Researcher: The target is the bacterial hydroxyphenylacetyl-CoA thioesterase PaaI: MQQQAEKVVKTMLEKDAYSRWLGIELVKIAPGTAVVRMKVRGEMLNGFGVCHGGITYALADSAFAFAANTQGRISMSIQNSISYTRQVQLDDLLTASAVESSPGDKIAVYDVIVTNQRNEEVALFRGTVYRTSKELIAHA

The starting nanobody, numbered sequentially, is: QVQLQESGGGLVQPGGSLRLSCAASGDISRALGMGWYRQSPGKQRELVATILNGDITNHVYSVKGRFTISRENAKNAWYLQMNSLKPEDTGVYYCHARINIDRSSWGQGTQVTVSS

The two are predicted to dock like this:
């Protein structure tokens, strides 16, 4: 289970130009769990000079997607919500930690907390996936 | 509703040690994060240390090297080991848990007093 989770998420990240553009680094992967990190860059700021909410969402969404797919079946996002609880600034180091909160064969729910370099909460995210029958990694 | 209870506070001389414990009434194995905060007289409550899922820890600069946060899932508890205590560490210490995105919980606080 652990080796499958790591292999699946490594494969997903290698093919994920969007997460690579964000600068996402894997911190920890386990069954139903993903912790990822990124640094806020200048091109991620809005017109007031603070981090665009879409960037924080993208990090949380990536953690969610990695966590949801650790079990091996291709799982598609069907509903997400995010609450922004603290402003994010240039050069902040953001960590997103995703945990499975409601396991299920077809429908599963994940909670994600996003924190800054001082471990202050900056966003709370919930995502729901639909699990397909298709495997992400073909067995040899 | 998860309830948290701190223990291990007290009066100690400068240079001494204390170990704070936070016991949870419910399962916190899936909690998003746990931490310790403190409030000195006349000041706002401040973060001291956190431990996120995956045992990712952070300590504020003023306590690095002296305080260590840890967790013990089997006992549904987490701890703050406080060494080399200073008078400025005096305050009420609160444990906190982010149970899930909808809920967090605070303990009622335990007094730590460092004086000669």
């Amino acid at each position: 289970m652990q080796q499958q989770a790591e292999k699946v998420v490594k494969t997903m990240l290698e093919k994920d130009a969007y997460s690579r553009w964000l600068g996402i680094e894997l911190v920890k992967i386990a069954p139903g769990t993903a912790v990822v990190r990124m640094k806020v860059r200048g091109e991620m700021l809005n017109g007031f000079g603070v981090c665009h909410g879409g960037i924080t969402y993208a990090l949380a969404d990536s953690a969610f997607a990695f966590a949801a797919n650790t079990q091996g079946r291709i799982s598609m996002s069907i509903q997400n919500s995010i609450s922004y609880t603290r402003q994010v600034q240039l050069d902040d180091l953001l960590t997103a930690s995703a945990v499975e909160s409601s396991p299920g064969d077809k429908i599963a729910v994940y909670d994600v907390i996003v924190t800054n370099q001082r471990n202050e909460e900056v966003a709370l995210f919930r995502g729901t996936v639909y699990r397909t029958s298709k495997e992400l990694i073909a067995h040899a | 509703q998860v309830q948290l209870q701190e223990s291990g506070g007290g009066l100690v001389q400068p240079g001494g040690s204390l170990r704070l414990s936070c016991a949870a009434s419910g399962d916190i194995s899936r909690a998003l994060g746990m931490g310790w905060y403190r409030q000195s007289p006349g000041k706002q409550r401040e973060l001291v240390a956190t431990i996120l899922n995956g045992d990712i820890t952070n300590h504020v600069y003023s306590v690095k090297g002296r305080f260590t946060i840890s967790r013990e899932n089997a006992k549904n508890a987490w701890y703050l080991q406080m060494n080399s205590l200073k008078p400025e560490d005096t305050g009420v210490y609160y444990c906190h848990a982010r149970i899930n995105i909808d809920r967090s919980s605070w303990g009622q606080g335990t007094q730590v007093t460092v004086s000669s």

Modeller: All structures and outcomes here are computed rather than measured, with each effect drawn from a comparison of predicted interfaces.

Researcher: The binder's Arg98, in CDR3, forms a salt bridge with target Glu121 and rests against Leu124. What does Arg98Met do?

Modeller: It gives a large predicted loss, and the nanobody cannot be placed reliably. Methionine keeps a long side chain but has no charge, which suggests that the salt bridge matters. The starting design remains our reference, the best so far, on which each step builds.

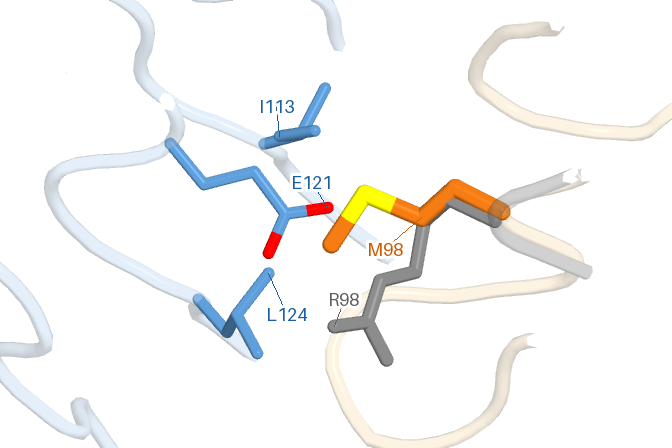
Arg98Met overlaid on the reference pose, with the old side chain gray, the new one orange and target Ile113, Glu121 and Leu124 blue. Dashes in these pictures mark polar contacts in a single prediction; a bond that most other predictions lack is treated as absent in the text.

Researcher: What about Leu52Phe, Ile56Asp and Asn100Gln together? Binder Ile56 lies against target Val35, while Leu52 and Asn100 graze target Thr115 and Asp111, respectively.

Modeller: They come out far behind, with no dependable pose. A charge beside hydrophobic Val35 may be costly, but no substitution is isolated.

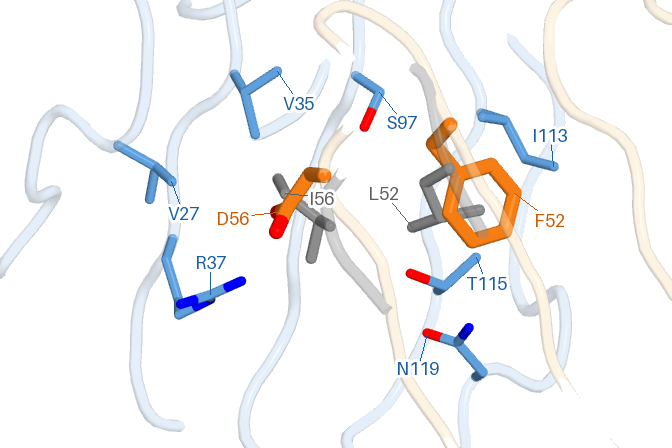
Leu52Phe and Ile56Asp near target Val27, Val35 and Thr115.

Researcher: In CDR2, Asn53 sits against target Val99. How does Asn53Asp fare?

Modeller: The calculation strongly disfavors it and finds no convincing complex. The shape hardly changes, so the likely cause is the new charge or the loss of the amide's hydrogen bond donor.

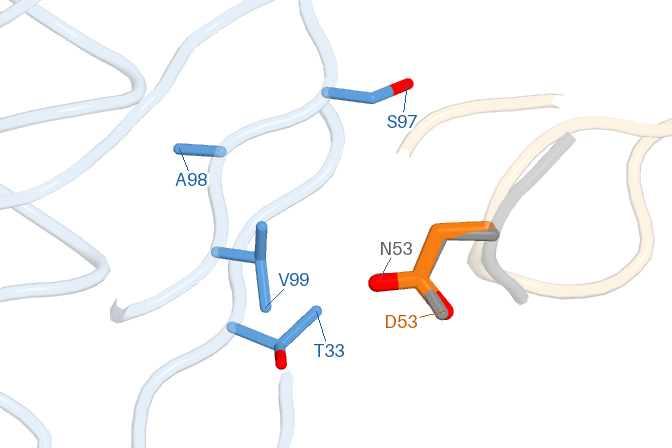
Asn53Asp near target Thr33, Ser97 and Val99.

Researcher: And Ile101Gln? This CDR3 isoleucine nestles among target Asp111, Leu124, Phe125 and Arg126.

Modeller: It is predicted to be very harmful, leaving the pose uncertain. This patch of strands probably prefers a branched, nonpolar side chain to a polar amide.

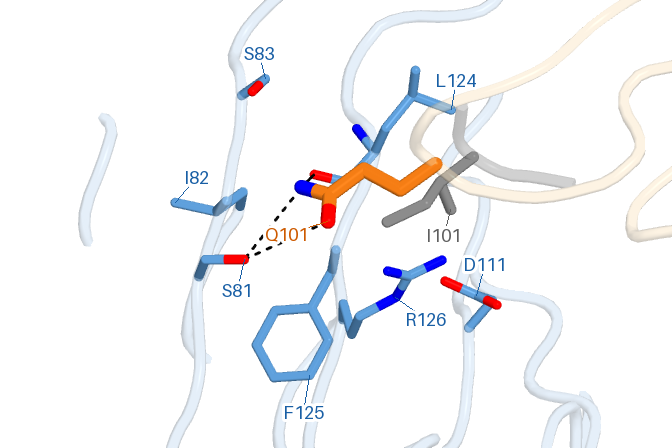
Ile101Gln near target Asp111, Leu124, Phe125 and Arg126.

Researcher: Leu32, in CDR1, contacts target Asp111 and Ile113. What happens with Leu32Lys?

Modeller: It is far inferior by the score, with no trustworthy placement. Lysine could in principle pair with Asp111, but hydrophobic contact with Ile113 seems to matter more.

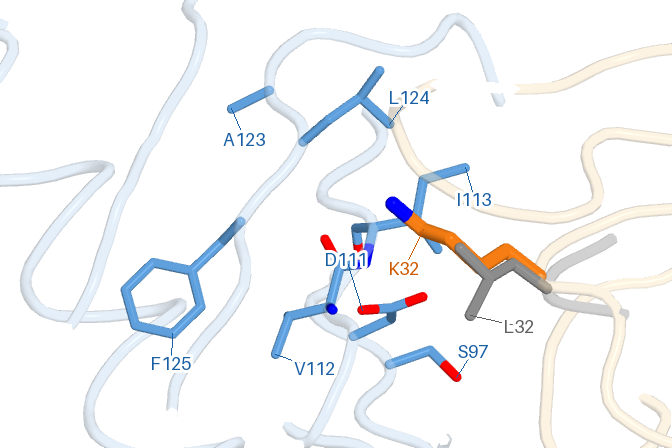
Leu32Lys overlaid on the reference pose, near target Asp111, Val112 and Ile113.

Researcher: What about Asn58Tyr, where the CDR2 asparagine leans on target Asn119?

Modeller: That is a predicted gain and becomes the reference. Tyr58 covers both Arg118 and Asn119 in a target loop, plausibly because its ring offers a broader surface. Binder Leu52 also settles against target Thr115 and Asn119, while binder Ile56 eases away from Val35.

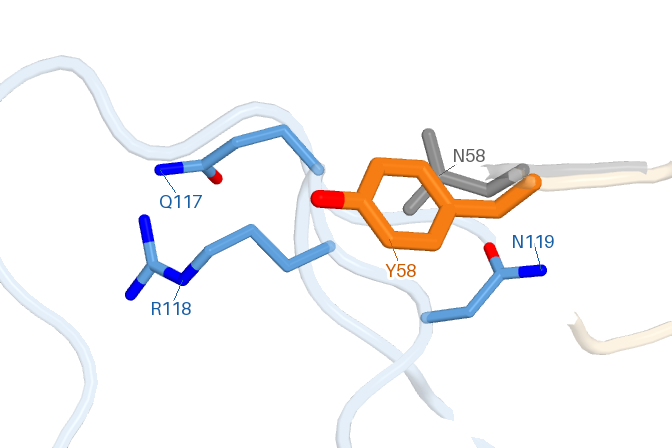
Asn58Tyr beside target Gln117, Arg118 and Asn119.

Researcher: The next step combines Leu52Met, Tyr58Trp and Asn100Gly. Leu52 and Tyr58 have the contacts you just described, and Asn100 brushes target Asp111.

Modeller: It comes out behind in the prediction. Trp58 keeps both loop contacts and Gly100 still brushes Asp111, but Met52 only skims target Asn119. Binder Ile101 loses target Phe125, although binder Ile56 and Arg98 pick up Val27 and Ile113. Looser packing at position 52 is one possible cause.

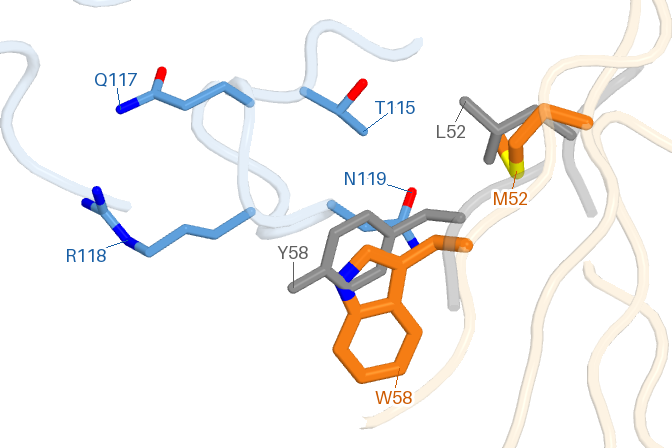
Tyr58Trp and Leu52Met near target Thr115, Arg118 and Asn119.

Researcher: How about Gly54Tyr, Tyr58Asp and Ile101Asp? Gly54 just reaches target Lys28, Tyr58 covers the loop, and Ile101 occupies the patch around target Leu124.

Modeller: The predicted loss is large, and no reliable pose emerges. Exchanging two packing side chains for small acids is a likely reason, though the three effects cannot be separated.

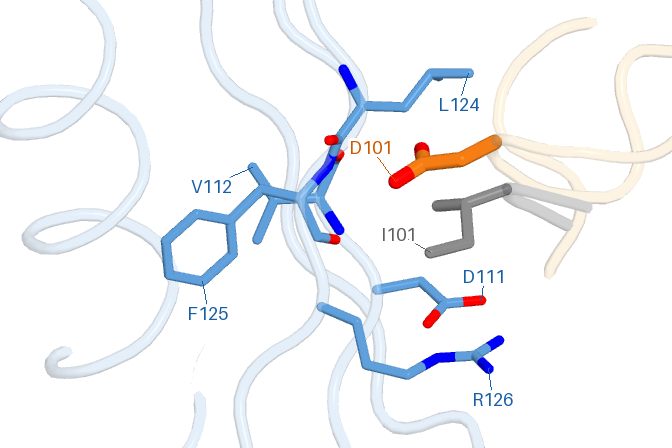
Ile101Asp overlaid on the reference pose, near target Asp111, Leu124 and Arg126.

Researcher: And Gly54Pro, Ile56Val and Asn100Glu? The old residues touch the target only lightly: Gly54 at Lys28, Ile56 around Val27 and Val35, and Asn100 at Asp111.

Modeller: These are heavily disfavored, and the complex is uncertain. Such faint contacts do not explain it. Proline might distort CDR2, or glutamate might repel Asp111.

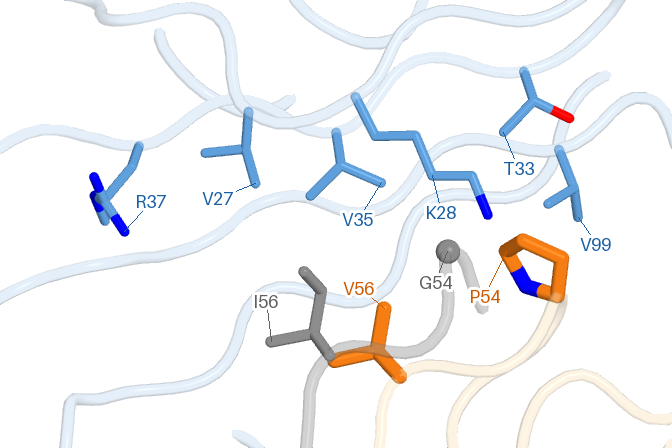
Ile56Val and Gly54Pro near target Val27, Lys28 and Val35.

Researcher: What does Gly54Leu do alone, starting from that light touch on target Lys28?

Modeller: It is predicted to be harmless but no better, so it is not kept. Leu54 makes a backbone hydrogen bond to Lys28 and lies against it and target Ile29, Ala30, Thr33 and Val35. Binder Ile56 also regains Val35. Why these additions bring no gain is unclear.

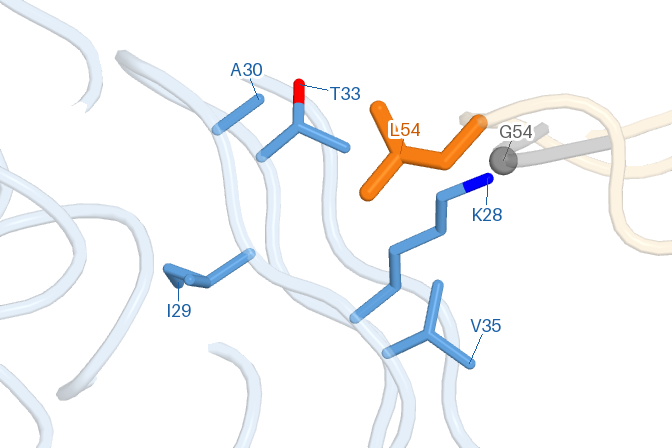
Gly54Leu among target Lys28, Ile29, Ala30, Thr33 and Val35.

Researcher: Gly33, in CDR1, has no consistent contact with the target. What follows from Gly33Met?

Modeller: It comes out far ahead and becomes the reference. Met33 reaches target Ile113 and Thr115, so its flexible, nonpolar side chain probably fills space that glycine leaves empty. CDR2 adjusts too: Leu52 trades target Thr115 and Asn119 for Ser97, and Asn53 gains hydrogen bonds to target Lys28.

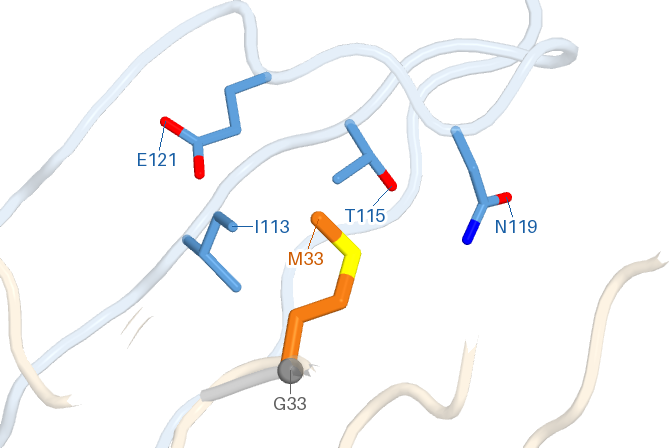
Gly33Met near target Ile113 and Thr115.

Researcher: Consider Tyr58Glu, Arg98Ser and Asn100Leu. On the target, Tyr58 meets Arg118 and Asn119, Arg98 meets Glu121 and Leu124, and Asn100 grazes Asp111.

Modeller: The combination is much inferior by the score. Glu58 retains only Asn119, Ser98 has no lasting contact, and Leu100 merely skims the surface. Binder Met33 and Ile101 lose target Thr115 and Phe125. The missing salt bridge and ring plausibly both contribute.

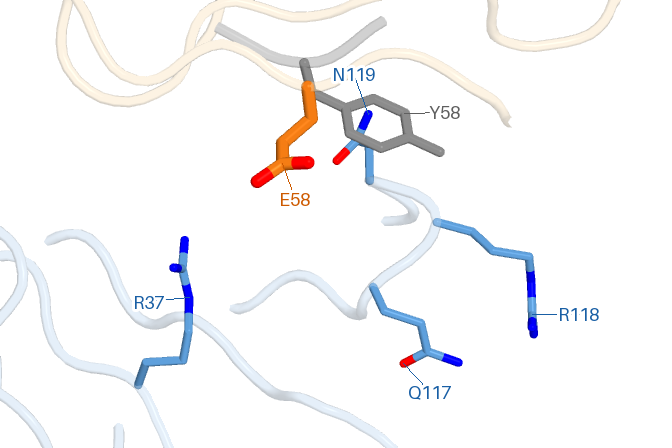
Tyr58Glu near target Arg37, Arg118 and Asn119.

Researcher: What of Leu52Gln, Asn53Ala and Ile101Val? Leu52 rests on target Ser97, Asn53 hydrogen bonds to target Lys28, Thr33 and Ser97, and Ile101 fills the Leu124 patch.

Modeller: The prediction is about level, so the reference stays. Gln52 hydrogen bonds to target Ser97, Thr115 and Asn119, perhaps offsetting the bonds lost with Ala53 and a lost salt bridge from binder Asp55 to Lys28. Val101 gives up target Phe125 but keeps the rest of the patch, including a backbone hydrogen bond to Asp111.

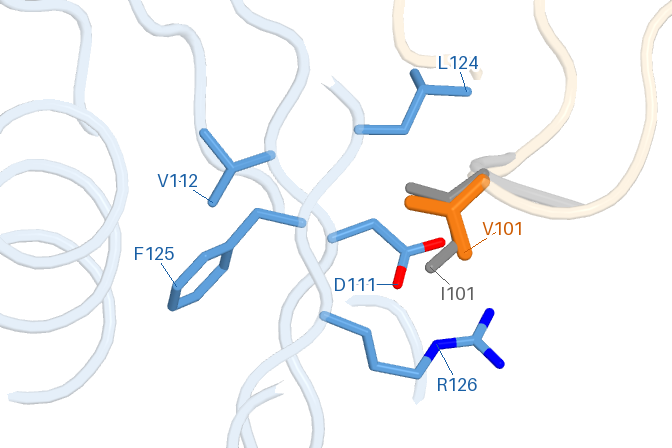
Ile101Val near target Asp111, Leu124, Phe125 and Arg126.

Researcher: And Asp55Val, Tyr58Arg and Arg98Ser? Asp55 and Arg98 pair with target Lys28 and Glu121, while Tyr58 lies over target Arg118 and Asn119.

Modeller: This step is predicted to be very harmful, with no credible pose. It removes two salt bridges and may bring a positive charge near Arg118, any of which could contribute.

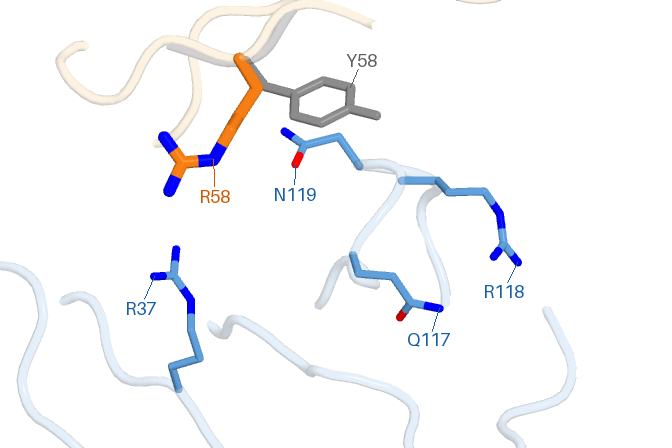
Tyr58Arg overlaid on the reference pose, near target Arg37, Arg118 and Asn119.

Researcher: How does Arg98Asn fare alone, replacing the partner of target Glu121 and Leu124?

Modeller: It falls far behind, and the placement is again uncertain. Asparagine is polar but short and neutral. Taken with the methionine result, this suggests that neither polarity nor length can stand in for arginine's charged tip.

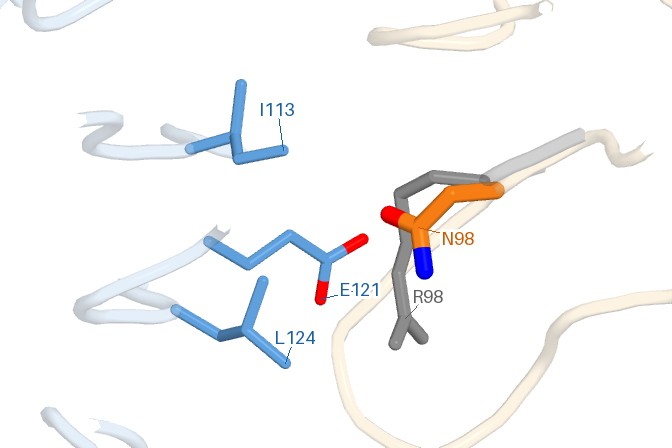
Arg98Asn overlaid on the reference pose, near target Ile113, Glu121 and Leu124.

Researcher: What about Leu52Arg, Gly54Leu and Ile101Val? Leu52 touches target Ser97, Gly54 now has no regular partner, and Ile101 sits on the Leu124 patch.

Modeller: The calculation favors them, and all three enter the reference. Arg52 hydrogen bonds to target Ser97, Thr115 and Asn119 and lies against Thr95. Leu54 meets target Lys28, Ile29 and Thr33, taking over the backbone hydrogen bond to Lys28 from binder Asn53. Val101 holds its patch except for Phe125. In CDR1, Arg30 gains a salt bridge to target Glu100 and contact with Pro103, and Leu32 adds target Val112.

Arginine's reach across the polar cluster may help, but this step does not isolate it.

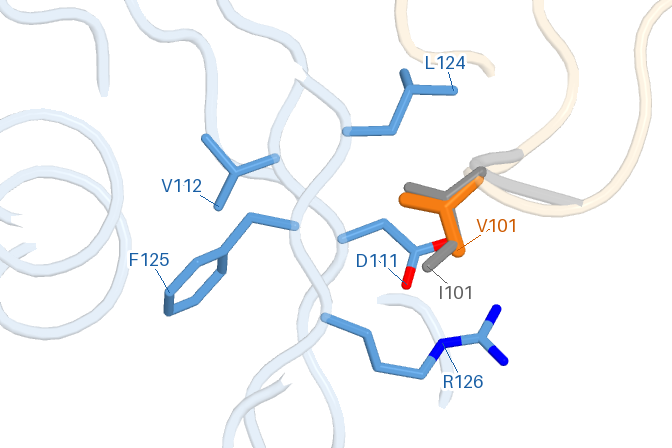
Ile101Val beside target Asp111, Val112, Leu124 and Arg126.

Researcher: What happens with Thr50Val, Arg98Ile and Asn100Gly? On the target, Thr50 hydrogen bonds to Asn119, Arg98 engages Glu121 and Leu124, and Asn100 brushes Asp111 and Arg126.

Modeller: There is a large predicted loss, and the nanobody docks differently. Ile98 now lies against target Lys28, while Val50 and Gly100 graze target Val99 and Val27. Losing two polar anchors probably undermines the original orientation.

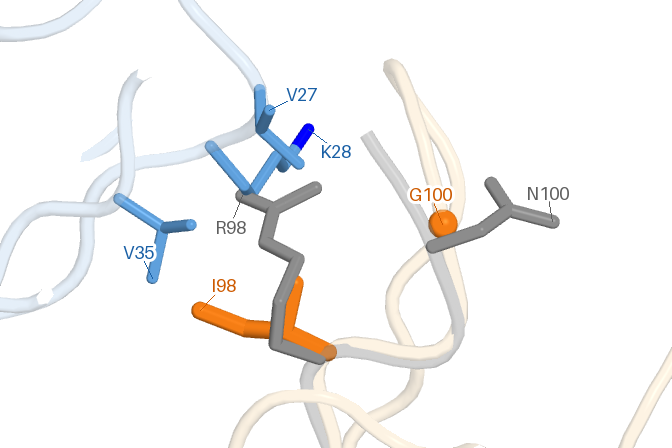
Arg98Ile and Asn100Gly near target Val27, Lys28 and Val35, with the reference binder overlaid on the variant's pose.

Researcher: And Met33Phe, where the methionine covers target Ile113 and Thr115?

Modeller: It roughly ties by the score, so methionine stays. Phe33 keeps both contacts and adds target Asn119. Binder Arg98 gains target Ile113, while binder Arg30 gains Val99 but loses its salt bridge to Glu100. Either large nonpolar side chain seems able to fill this space.

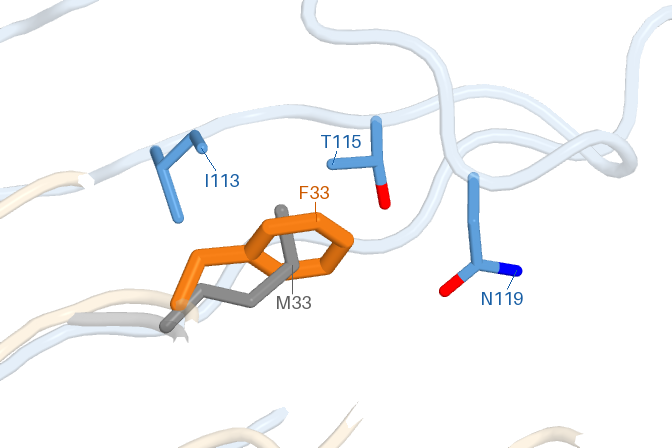
Met33Phe near target Ile113, Thr115 and Asn119.

Researcher: Which design is best overall?

Modeller: The one carrying Gly33Met, Leu52Arg, Gly54Leu, Asn58Tyr and Ile101Val. It is far superior to the start by the score, and its interface is predicted with confidence.

Its sequence is: QVQLQESGGGLVQPGGSLRLSCAASGDISRALMMGWYRQSPGKQRELVATIRNLDITYHVYSVKGRFTISRENAKNAWYLQMNSLKPEDTGVYYCHARINVDRSSWGQGTQVTVSS

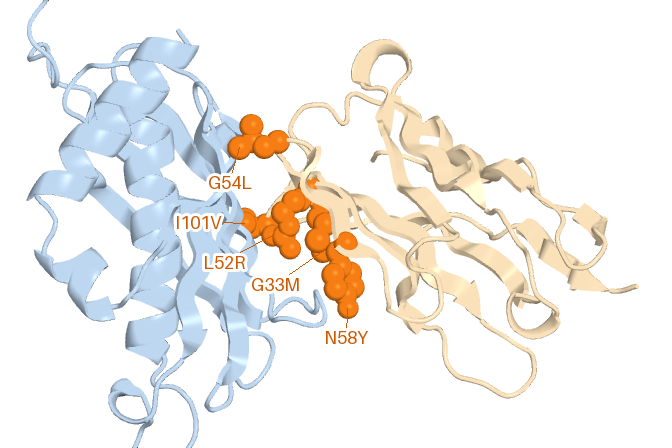
The whole final complex, with the target pale blue, the binder pale orange and side chains that differ from the start as orange spheres.

Researcher: What does this target want from a binder?

Modeller: The predictions favor nonpolar side chains over its strands: leucine at binder position 32 against Ile113, methionine or phenylalanine at 33 over Ile113 and Thr115, and isoleucine or valine at 101 against Leu124. Tyrosine at 58 suits the target's Arg118 and Asn119 loop.

Among polar residues, they favor Arg98 opposite target Glu121, since every variant lacking it falls far behind. A long hydrogen bonding side chain at 52 appears to suit target Ser97, Thr115 and Asn119, though that evidence comes from combinations. Binder Thr50 and Asn53 add hydrogen bonds, and Arg30 and Asp102 pair with target Glu100 and Arg126.

The predictions argue against lysine at 32, aspartate at 53, a neutral residue at 98 and a polar one at 101, and less certainly against a charge at 58. Extra contacts alone, as with Leu54, need not improve predicted binding.